The starting design is an antibody Fv modelled against a thioesterase from Rikenellaceae, and it sits mainly on its heavy-chain loops.

Target sequence: MGKYIESDIQIRFADADSLGHINNVNLQHYFDVGKMEFYEKVLGKTIDPDAESLILVSIHTNYHRQSRLHSQLVVRTWVEKIGNSSVTIFQHLIDRADGGINADCRSVAVGYDFLRQESFPLKKAWRAKMEEYLRQE

Starting design: VH: EVKLLESGGGLVQPGGSLKLSCAASGFDITGFIMNWVRQAPGKGLEWIGEIYVALGTANYTPSLKDKFIISRDNAKNTLYLQMIKVRSEDTALYYCVRLNSLLYALDSWGQGTLVTVSA VL: QAVVTQESALTTSPGETVTLTCRSSTGAITDGHYANWVQEKPDHLFTGLIGGTSNRVPGVPARFSGSLIGDKAALTITGAQTEDEAIYFCALFYNNHWVFGGGTKLTVL

Backbone model:
């Protein structure tokens, strides 16, 4: 328990406005990078991408301080809660330069079957792997 | 250079109230989880609580949550500890402490401010 | 409430390797407890050494390292120096709060 996936963020010139501040919409993209790496590294081949996925049903983001073009950003991804058909993902956007938090994100995702177009209870294999990443807060 | 300077300690009577301050310099507290820790004379360390400075949300040691209120003023780069209905066991040095969220480390400590509770 | 237990005192000599340990009353310590090590020198001068089990704070000498050993968190000082004589506190994170151990007085003779 307490493991996390850390994802380095490559900031693109186009992510920033003329003052060098990163738009909040682009911060959401960075959190999505973290989720994609989490699914790949933690769930791996247990997901059939043609038939099933974990689909976001809600996102809540708090912006703590501004991120800039020269920021050294990482996304740290945990599991906050494992429900029957859902998982709550928790993430920090951290600046390596000082170890401060620029933003946090809570997301709820559900197991979804594309052919049946309905949610399904989380697979035992998914639950077992995600439990290692369950946040201790 | 990161610095934390606590102030507002002193003599207080049992049942009284006191508000401690922690002035931060060399960094903006807004991006950080800030902590209060105390050390009674001849004793070890006791964590009082934390605050997510940007959000204003606080967590406390369960046995202490009726005794303290942690707050901040982002514009003044200052953290506060309100002490409520103090008792003799609250006599201690009070420290503010920064959490580095990358390292998950209590990396920066102030020098403390002394609170003495006596009749 | 959880109790965090440390050796009350340890003695070592300059150049020796010494390991301080930290134990949780709730069971095995994991990376989710984010074990911290903090040094206290006279007069009440506190310095963060290690967080997140093994992450050294910038500026802390490389002779300090943190790890998990069995059910415990450990601080290892490889090649102890006389200035390492201090009290060392362990702190563990439990859901939403930290608990400090009682501290280990390290003597370097």
């Amino acid at each position: 328990m307490g493991k996390y996936i850390e994802s380095d963020i490559q900031i693109r010139f186009a992510d920033a406005d003329s003052l060098g501040h990163i738009n909040n919409v682009n911060l959401q993209h960075y959190f999505d990078v973290g989720k994609m790496e989490f699914y790949e590294k933690v769930l791996g081949k247990t997901i059939d991408p043609d038939a099933e996925s974990l689909i976001l049903v809600s996102i809540h983001t708090n912006y703590h301080r501004q991120s800039r073009l020269h920021s050294q950003l990482v996304v740290r991804t945990w599991v906050e809660k494992i429900g029957n058909s859902s998982v709550t993902i928790f993430q920090h956007l951290i600046d390596r330069a000082d170890g401060g938090i620029n933003a946090d994100c809570r997301s709820v995702a559900v197991g979804y079957d594309f052919l049946r177009q309905e949610s399904f209870p989380l697979k035992k294999a998914w639950r077992a792997k995600m439990e290692e990443y369950l946040r201790q807060e | 250079e990161v610095k934390l300077l606590e102030s507002g300690g002193g003599l207080v009577q049992p049942g009284g109230s006191l508000k401690l301050s922690c002035a931060a310099s060399g960094f903006d507290i807004t991006g950080f989880i800030m902590n209060w820790v105390r050390q009674a004379p001849g004793k070890g360390l006791e964590w009082i609580g934390e605050i997510y400075v940007a959000l204003g949300t606080a967590n406390y040691t369960p046995s202490l949550k009726d005794k303290f209120i942690i707050s901040r003023d982002n514009a003044k780069n200052t953290l506060y500890l309100q002490m409520i209905k103090v008792r003799s066991e609250d006599t201690a040095l009070y420290y503010c402490v920064r959490l580095n969220s990358l390292l998950y480390a209590l990396d920066s400590w102030g020098q403390g401010t002394l609170v003495t509770v006596s009749a | 409430q959880a109790v965090v237990t440390q050796e009350s005192a340890l003695t070592t000599s300059p150049g020796e390797t010494v390991t301080l340990t930290c134990r949780s009353s709730t069971g095995a310590i994991t990376d989710g407890h984010y074990a911290n090590w903090v040094q206290e020198k006279p007069d009440h001068l506190f310095t963060g050494l290690i967080g997140g089990t093994s992450n050294r704070v910038p500026g802390v000498p490389a002779r300090f390292s943190g790890s998990l050993i069995g059910d415990k968190a450990a601080l290892t000082i490889t090649g102890a120096q006389t200035e390492d004589e201090a009290i060392y506190f362990c702190a563990l994170f439990y859901n939403n709060h930290w608990v400090f151990g009682g501290g280990t007085k390290l003597t370097v003779l």

Binder residues carry H: or L: for the heavy or light chain, target residues have no prefix, and numbering is sequential along each chain. Every structure and binding outcome here is computed; none is measured.

In CDR-H1, H:G31 hydrogen-bonds backbone to backbone with I101, H:F32 lies against D98 and G100, and H:I33 touches I101. In CDR-H2, H:A54 and H:L55 meet H64, and the leucine also reaches N62. In CDR-H3, the backbones of H:S101 and H:L102 bond to R76; the serine also engages G99 and I101, while the leucine rests on I94 and R96. L:Y34 bonds to W78, and L:N95 touches Q136.

Each step mutates the reference, the best design so far.

## Step 1: H:L99F

If we make H:L99F, would you expect a stronger or weaker binder? Stronger, by prediction. Neither side chain at this CDR-H3 position holds a steady target contact. Elsewhere, H:L102 gains a backbone bond with G99 and H:Y104 settles against Y4, while H:I33 leaves I101 and L:Y34 loses W78. The larger ring may act indirectly, by adjusting how the loop sits. H:L99F is carried forward as the reference.

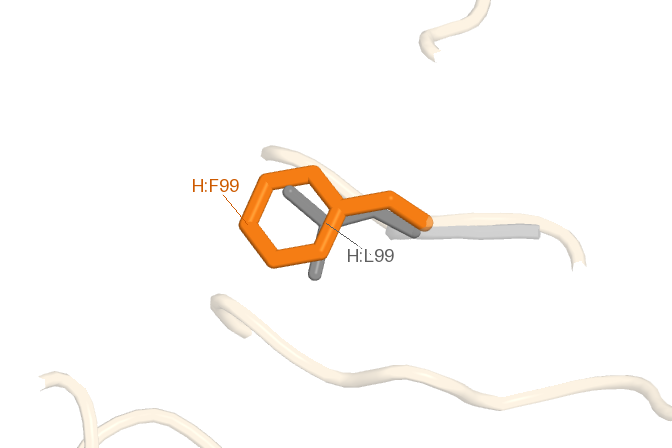
H:L99F, with no target residue near enough to draw; close-ups show the old side chain in gray, the new in orange and target residues in blue. The close-ups each come from a single predicted structure, whose polar contacts are dashed; the discussion ignores those that don't recur across predictions.

## Step 2: H:F32T

Is H:F32T expected to keep, gain or lose binding? To lose a great deal. The phenylalanine covers D98 and G100, whereas threonine keeps no steady contact. H:D28 gains a backbone bond to R65, but H:L102 loses its bond with G99. Glycine leaves a loop's backbone exposed to a flat ring, and threonine is probably too short to take the ring's place. The reference stands.

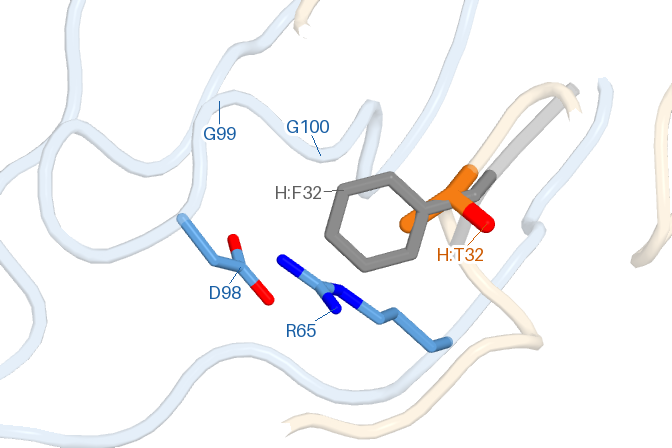
H:F32T beside R65, D98, G99 and G100.

## Step 3: H:G31N and H:Y104P

Is H:G31N with H:Y104P an improvement or a regression? Neither; predicted binding is on par. The asparagine keeps glycine's backbone bond with I101, adds another hydrogen bond to that backbone and touches R65. Proline only grazes Y4, where tyrosine lay against Y4 and R76. H:Y52 gains I101 and bonds to H64 and D104, while H:L55 loses H64, H:S101 loses I101 and H:L102 loses G99. Gains and losses may cancel, and neither mutation is kept.

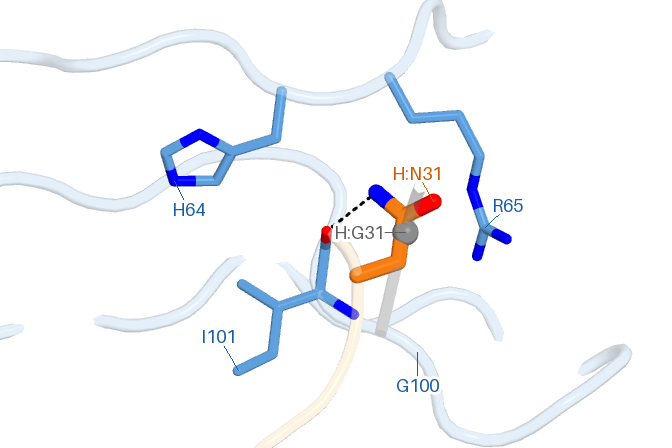
H:G31N beside H64, R65, G100 and I101.

## Step 4: H:S101K and L:D31N

True or false: H:S101K with L:D31N would outperform the reference. False; it is predicted to underperform. Lysine retains serine's contacts with R76, G99 and I101, reaches H92 and I94, and forms a salt bridge with E137, which L:Y34 also engages. In CDR-L1, the asparagine gives up aspartate's faint contact with M1 and G2. H:L102 loses its bond with G99. Confining a long, charged side chain may cost more than it returns, though either mutation could be responsible. Both are dropped.

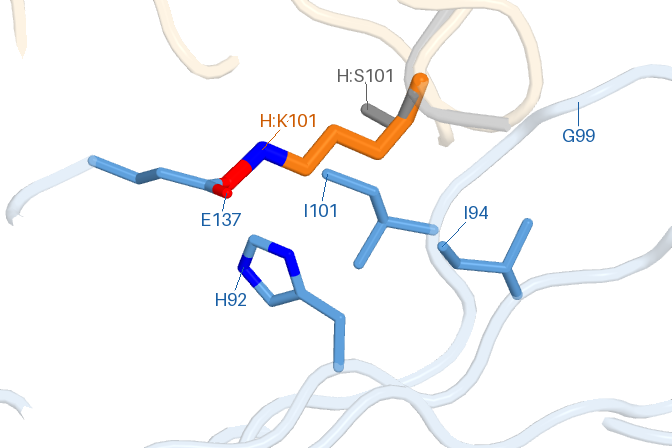
H:S101K beside H92, I94, G99, I101 and E137.

## Step 5: H:N100H

Which word fits the predicted binding of H:N100H, stronger or weaker? Weaker. Asparagine only brushes D98 and G99, while histidine presses against them. H:I33 regains I101, but H:L102 loses its backbone bond with G99. Extra bulk here may nudge CDR-H3 off the target loop, so we keep the asparagine.

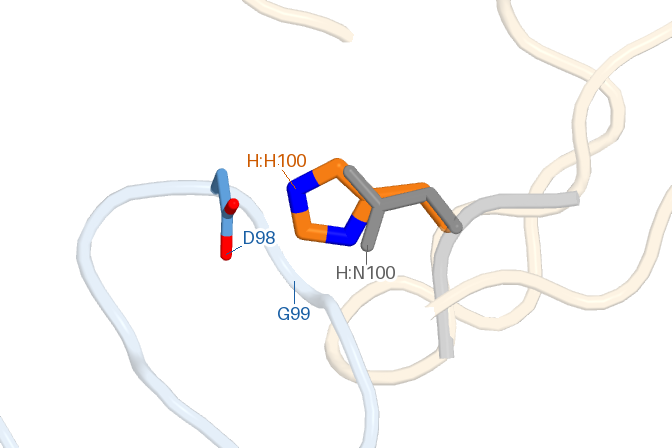
H:N100H beside D98 and G99.

## Step 6: L:Y34G

After L:Y34G, should the binder attach better than before? No, it is predicted to attach less well. This CDR-L1 tyrosine only skims R135, and glycine has no steady contact. H:Y104 also shifts from Y4 to M1. So faint a lost contact explains little; perhaps a large side chain here supports the neighbouring loops. The reference is unchanged.

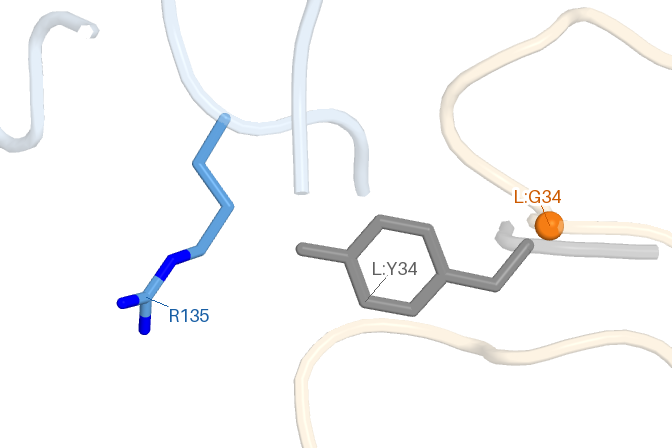
L:Y34G beside R135.

## Step 7: H:L55Y and L:G32D

Suppose we make H:L55Y and L:G32D: stronger or weaker? Much weaker, in the model. Leucine lies against N62 and H64; tyrosine stays on N62 and bonds to it and D104, but leaves H64. In CDR-L1, aspartate meets M1 where glycine grazed G2, and H:N100 gains a bond to the backbone of D98. The new polar bonds may poorly replace leucine's nonpolar fit, or losing glycine may strain the light-chain loop. We keep neither mutation.

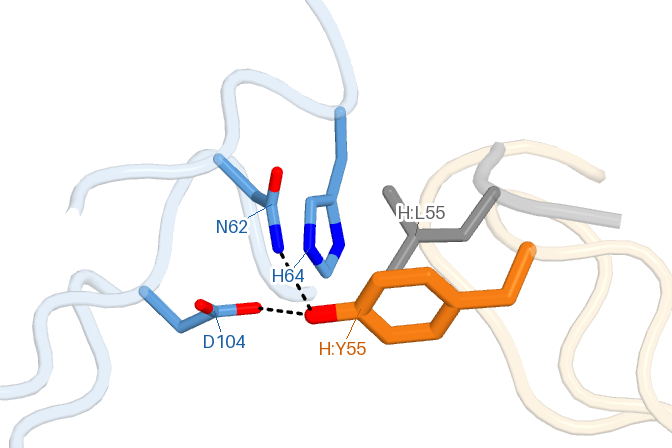
H:L55Y beside N62, H64 and D104.

## Step 8: H:F32Y

Would you expect H:F32Y to keep, gain or lose binding? It is predicted to lose binding, though less than with threonine. The ring still covers G100, but phenylalanine's close fit against D98 gives way to hydrogen bonds with that residue, including its backbone. A hydroxyl must shed water to make such bonds, which may leave no net benefit. Phenylalanine stays.

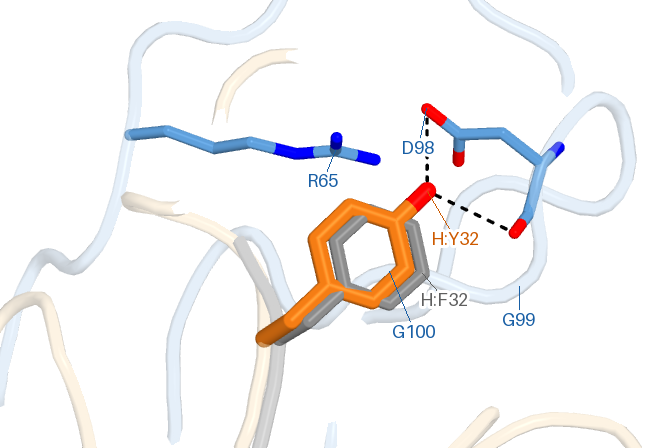
H:F32Y beside R65, D98, G99 and G100.

## Step 9: H:T30V

Does H:T30V count as an improvement or a regression? Neither; its computed binding matches the reference. Threonine and valine are similar in shape, and both merely brush H64 and R65 from CDR-H1. The hydroxyl seems to contribute little, and the mutation is not kept.

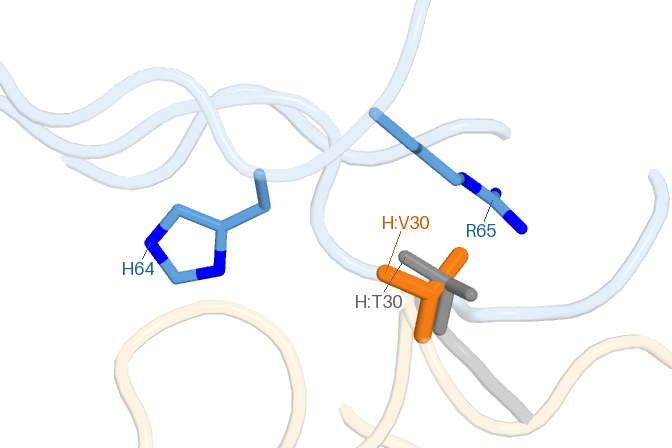
H:T30V beside H64 and R65.

## Step 10: H:L55Y and H:L102V

True or false: H:L55Y with H:L102V would bind better than the reference. False; it is predicted to fall far short. The model cannot place this variant reliably, so its contacts are unknown. The original leucines cover N62 and H64 from CDR-H2, and I94 and R96 from CDR-H3. Valine may be too short for the latter patch, but H:L55Y also features in the large loss at step 7, so we cannot assign blame. Both are discarded.

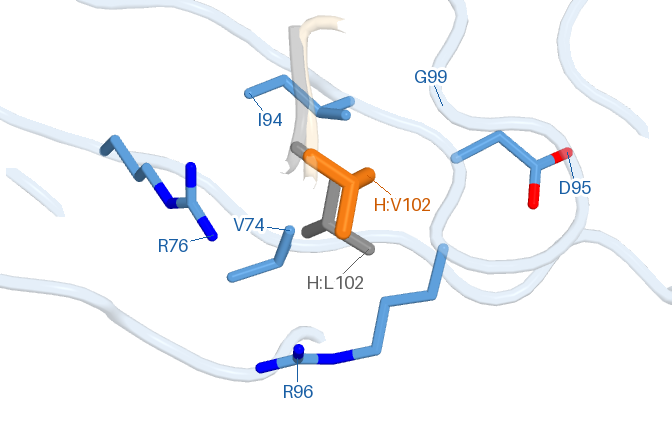
H:L102V with V74, R76, I94, D95, R96 and G99.

## Step 11: H:L102Y and L:Y34R

Stronger or weaker: which describes H:L102Y with L:Y34R? Stronger, according to the prediction. H:Y102 keeps leucine's backbone bond to R76 and its contacts with I94 and R96, and spreads onto V74 and R76, though the bond with G99 goes. H:I33 and H:Y52 both gain I101. L:R34 sits close to R135, which the tyrosine only skimmed, a pairing of like charges that would ordinarily repel.

A broad ring plausibly suits this patch of aliphatic and arginine side chains, but neither mutation is tested alone. Both join H:L99F in the new reference.

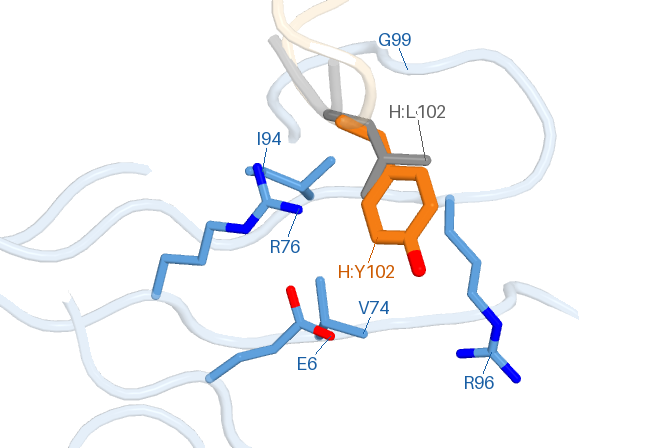
H:L102Y beside E6, V74, R76, I94, R96 and G99.

## Step 12: H:G31N

With H:G31N alone, does the binder attach better? No, it is predicted to attach far less well. As in step 3, asparagine keeps the backbone bond with I101, adds a bond there and touches R65, while H:Y52 bonds to H64 and D104. However, H:L55 loses H64 and H:Y102 loses I94. The added side chain may shift the binder off these contacts. Step 3 has a different background and a second mutation, so the cost seems to depend on context. Glycine stays.

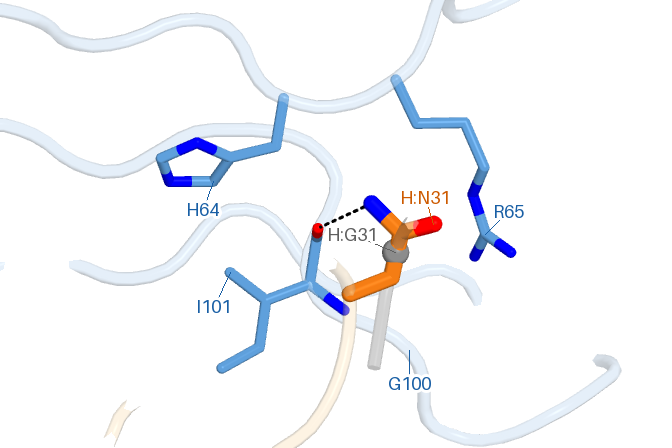
H:G31N beside H64, R65, G100 and I101.

## Step 13: H:T30I

If we make H:T30I, is the result stronger or weaker? Neither; predicted binding is comparable. Threonine now grazes only H64, and isoleucine grazes H64 and R65. H:F32 gains G99 while H:Y52 loses I101. As with valine, the position seems too peripheral to matter much, and the reference stands.

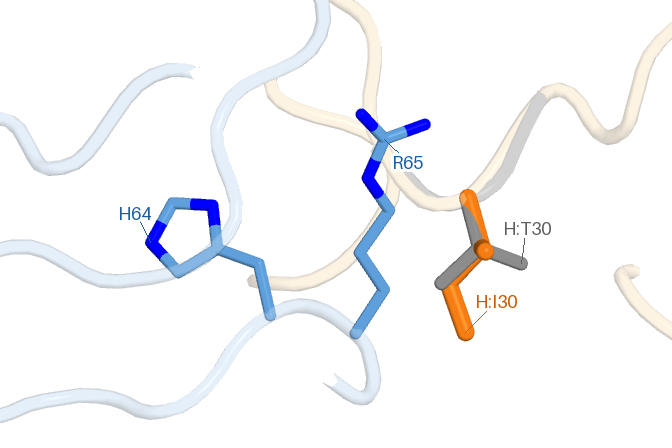
H:T30I beside H64 and R65.

## Step 14: H:F32V and H:N100P

Should H:F32V with H:N100P keep, gain or lose binding? It is expected to lose heavily. No dependable pose emerges, so we cannot read new contacts. Valine removes the ring that covers D98 and G100, echoing step 2, and proline constrains the CDR-H3 backbone where asparagine brushes D98 and G99. Either could do the damage, and neither is kept.

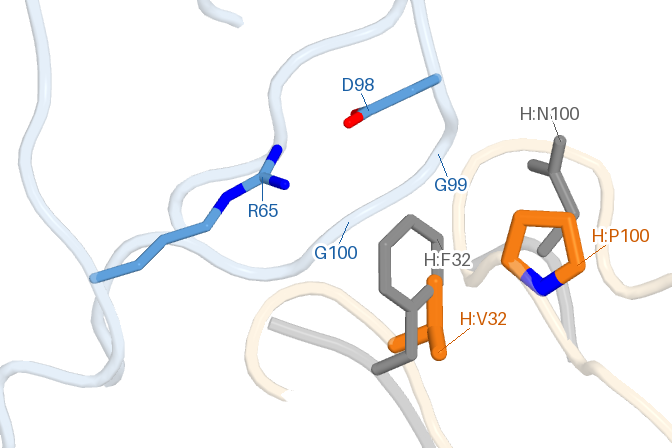
H:F32V and H:N100P, laid onto the reference's pose, with R65, D98, G99 and G100.

## Step 15: H:I33Y and H:Y102F

Is H:I33Y with H:Y102F an improvement or a regression? A predicted regression. H:Y33 retains isoleucine's contact with I101 and adds H92. H:F102 keeps V74, R96 and the backbone bond to R76, but no longer lies against R76 or I94. H:Y52 again turns to H64 and D104 as H:L55 loses H64. Either the added bulk in CDR-H1 or the missing hydroxyl might loosen the fit. Both mutations are dropped.

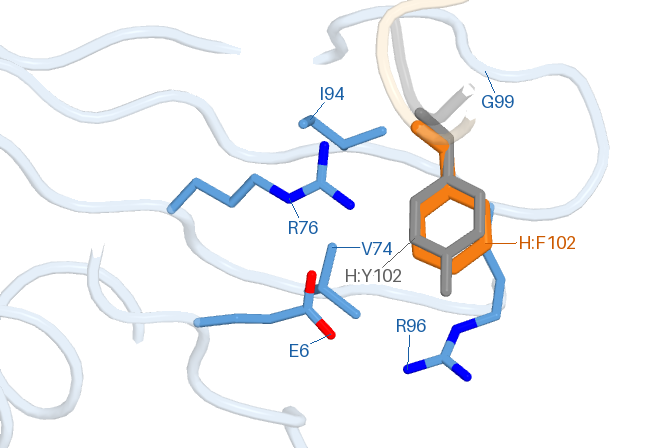
H:Y102F beside E6, V74, R76, I94, R96 and G99.

## Step 16: H:Y102R

True or false: H:Y102R would outperform the reference. False; it is predicted to bind far worse. The variant's placement is too uncertain to yield contacts. Tyrosine spans V74, R76, I94 and R96, and arginine there would probably face repulsion from R76 and R96 while serving the nonpolar residues poorly. Tyrosine stays.

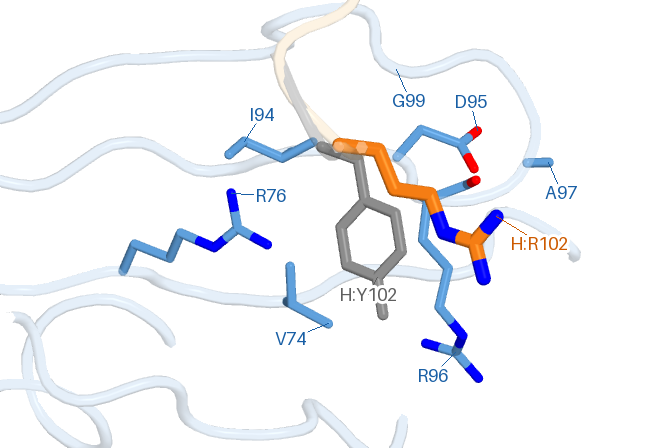
H:Y102R, laid onto the reference's pose, with V74, R76, I94, D95, R96, A97 and G99.

## What the target wants

The best design is the one from step 11, carrying H:L99F, H:L102Y and L:Y34R. It is predicted to bind far better than the start, with a confidently modelled interface.

Final design: VH: EVKLLESGGGLVQPGGSLKLSCAASGFDITGFIMNWVRQAPGKGLEWIGEIYVALGTANYTPSLKDKFIISRDNAKNTLYLQMIKVRSEDTALYYCVRFNSYLYALDSWGQGTLVTVSA VL: QAVVTQESALTTSPGETVTLTCRSSTGAITDGHRANWVQEKPDHLFTGLIGGTSNRVPGVPARFSGSLIGDKAALTITGAQTEDEAIYFCALFYNNHWVFGGGTKLTVL

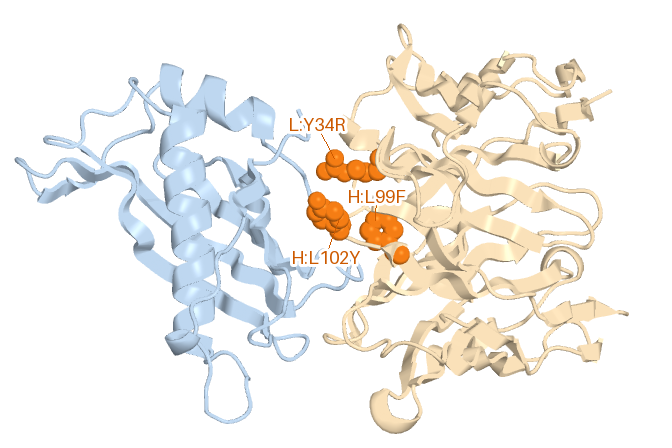
The final complex, with the target pale blue, the binder pale orange and side chains that differ from the start as orange spheres.

The predictions favor a heavy chain that holds the loop from D98 to I101 and the adjoining strand residues. They favor an unsubstituted aromatic ring at H:32, over D98 and G100, and a large uncharged side chain at H:102, across V74, R76, I94 and R96, where the best design has tyrosine. Phenylalanine at H:99 seems to help from behind the interface.

The best design also keeps compact residues at H:G31, H:N100 and H:S101, aliphatic ones at H:I33 and H:L55, and H:Y104 against Y4 and R76, though several of these are tested only in paired mutations. H:30 tolerates threonine, valine or isoleucine. At the light-chain edge, L:N95 and L:N96 meet Q136 and E137, and L:34 appears to prefer a substantial side chain to glycine.

The predictions argue against shrinking H:32, putting positive charge at H:102, or trading close nonpolar contacts for extra hydrogen bonds.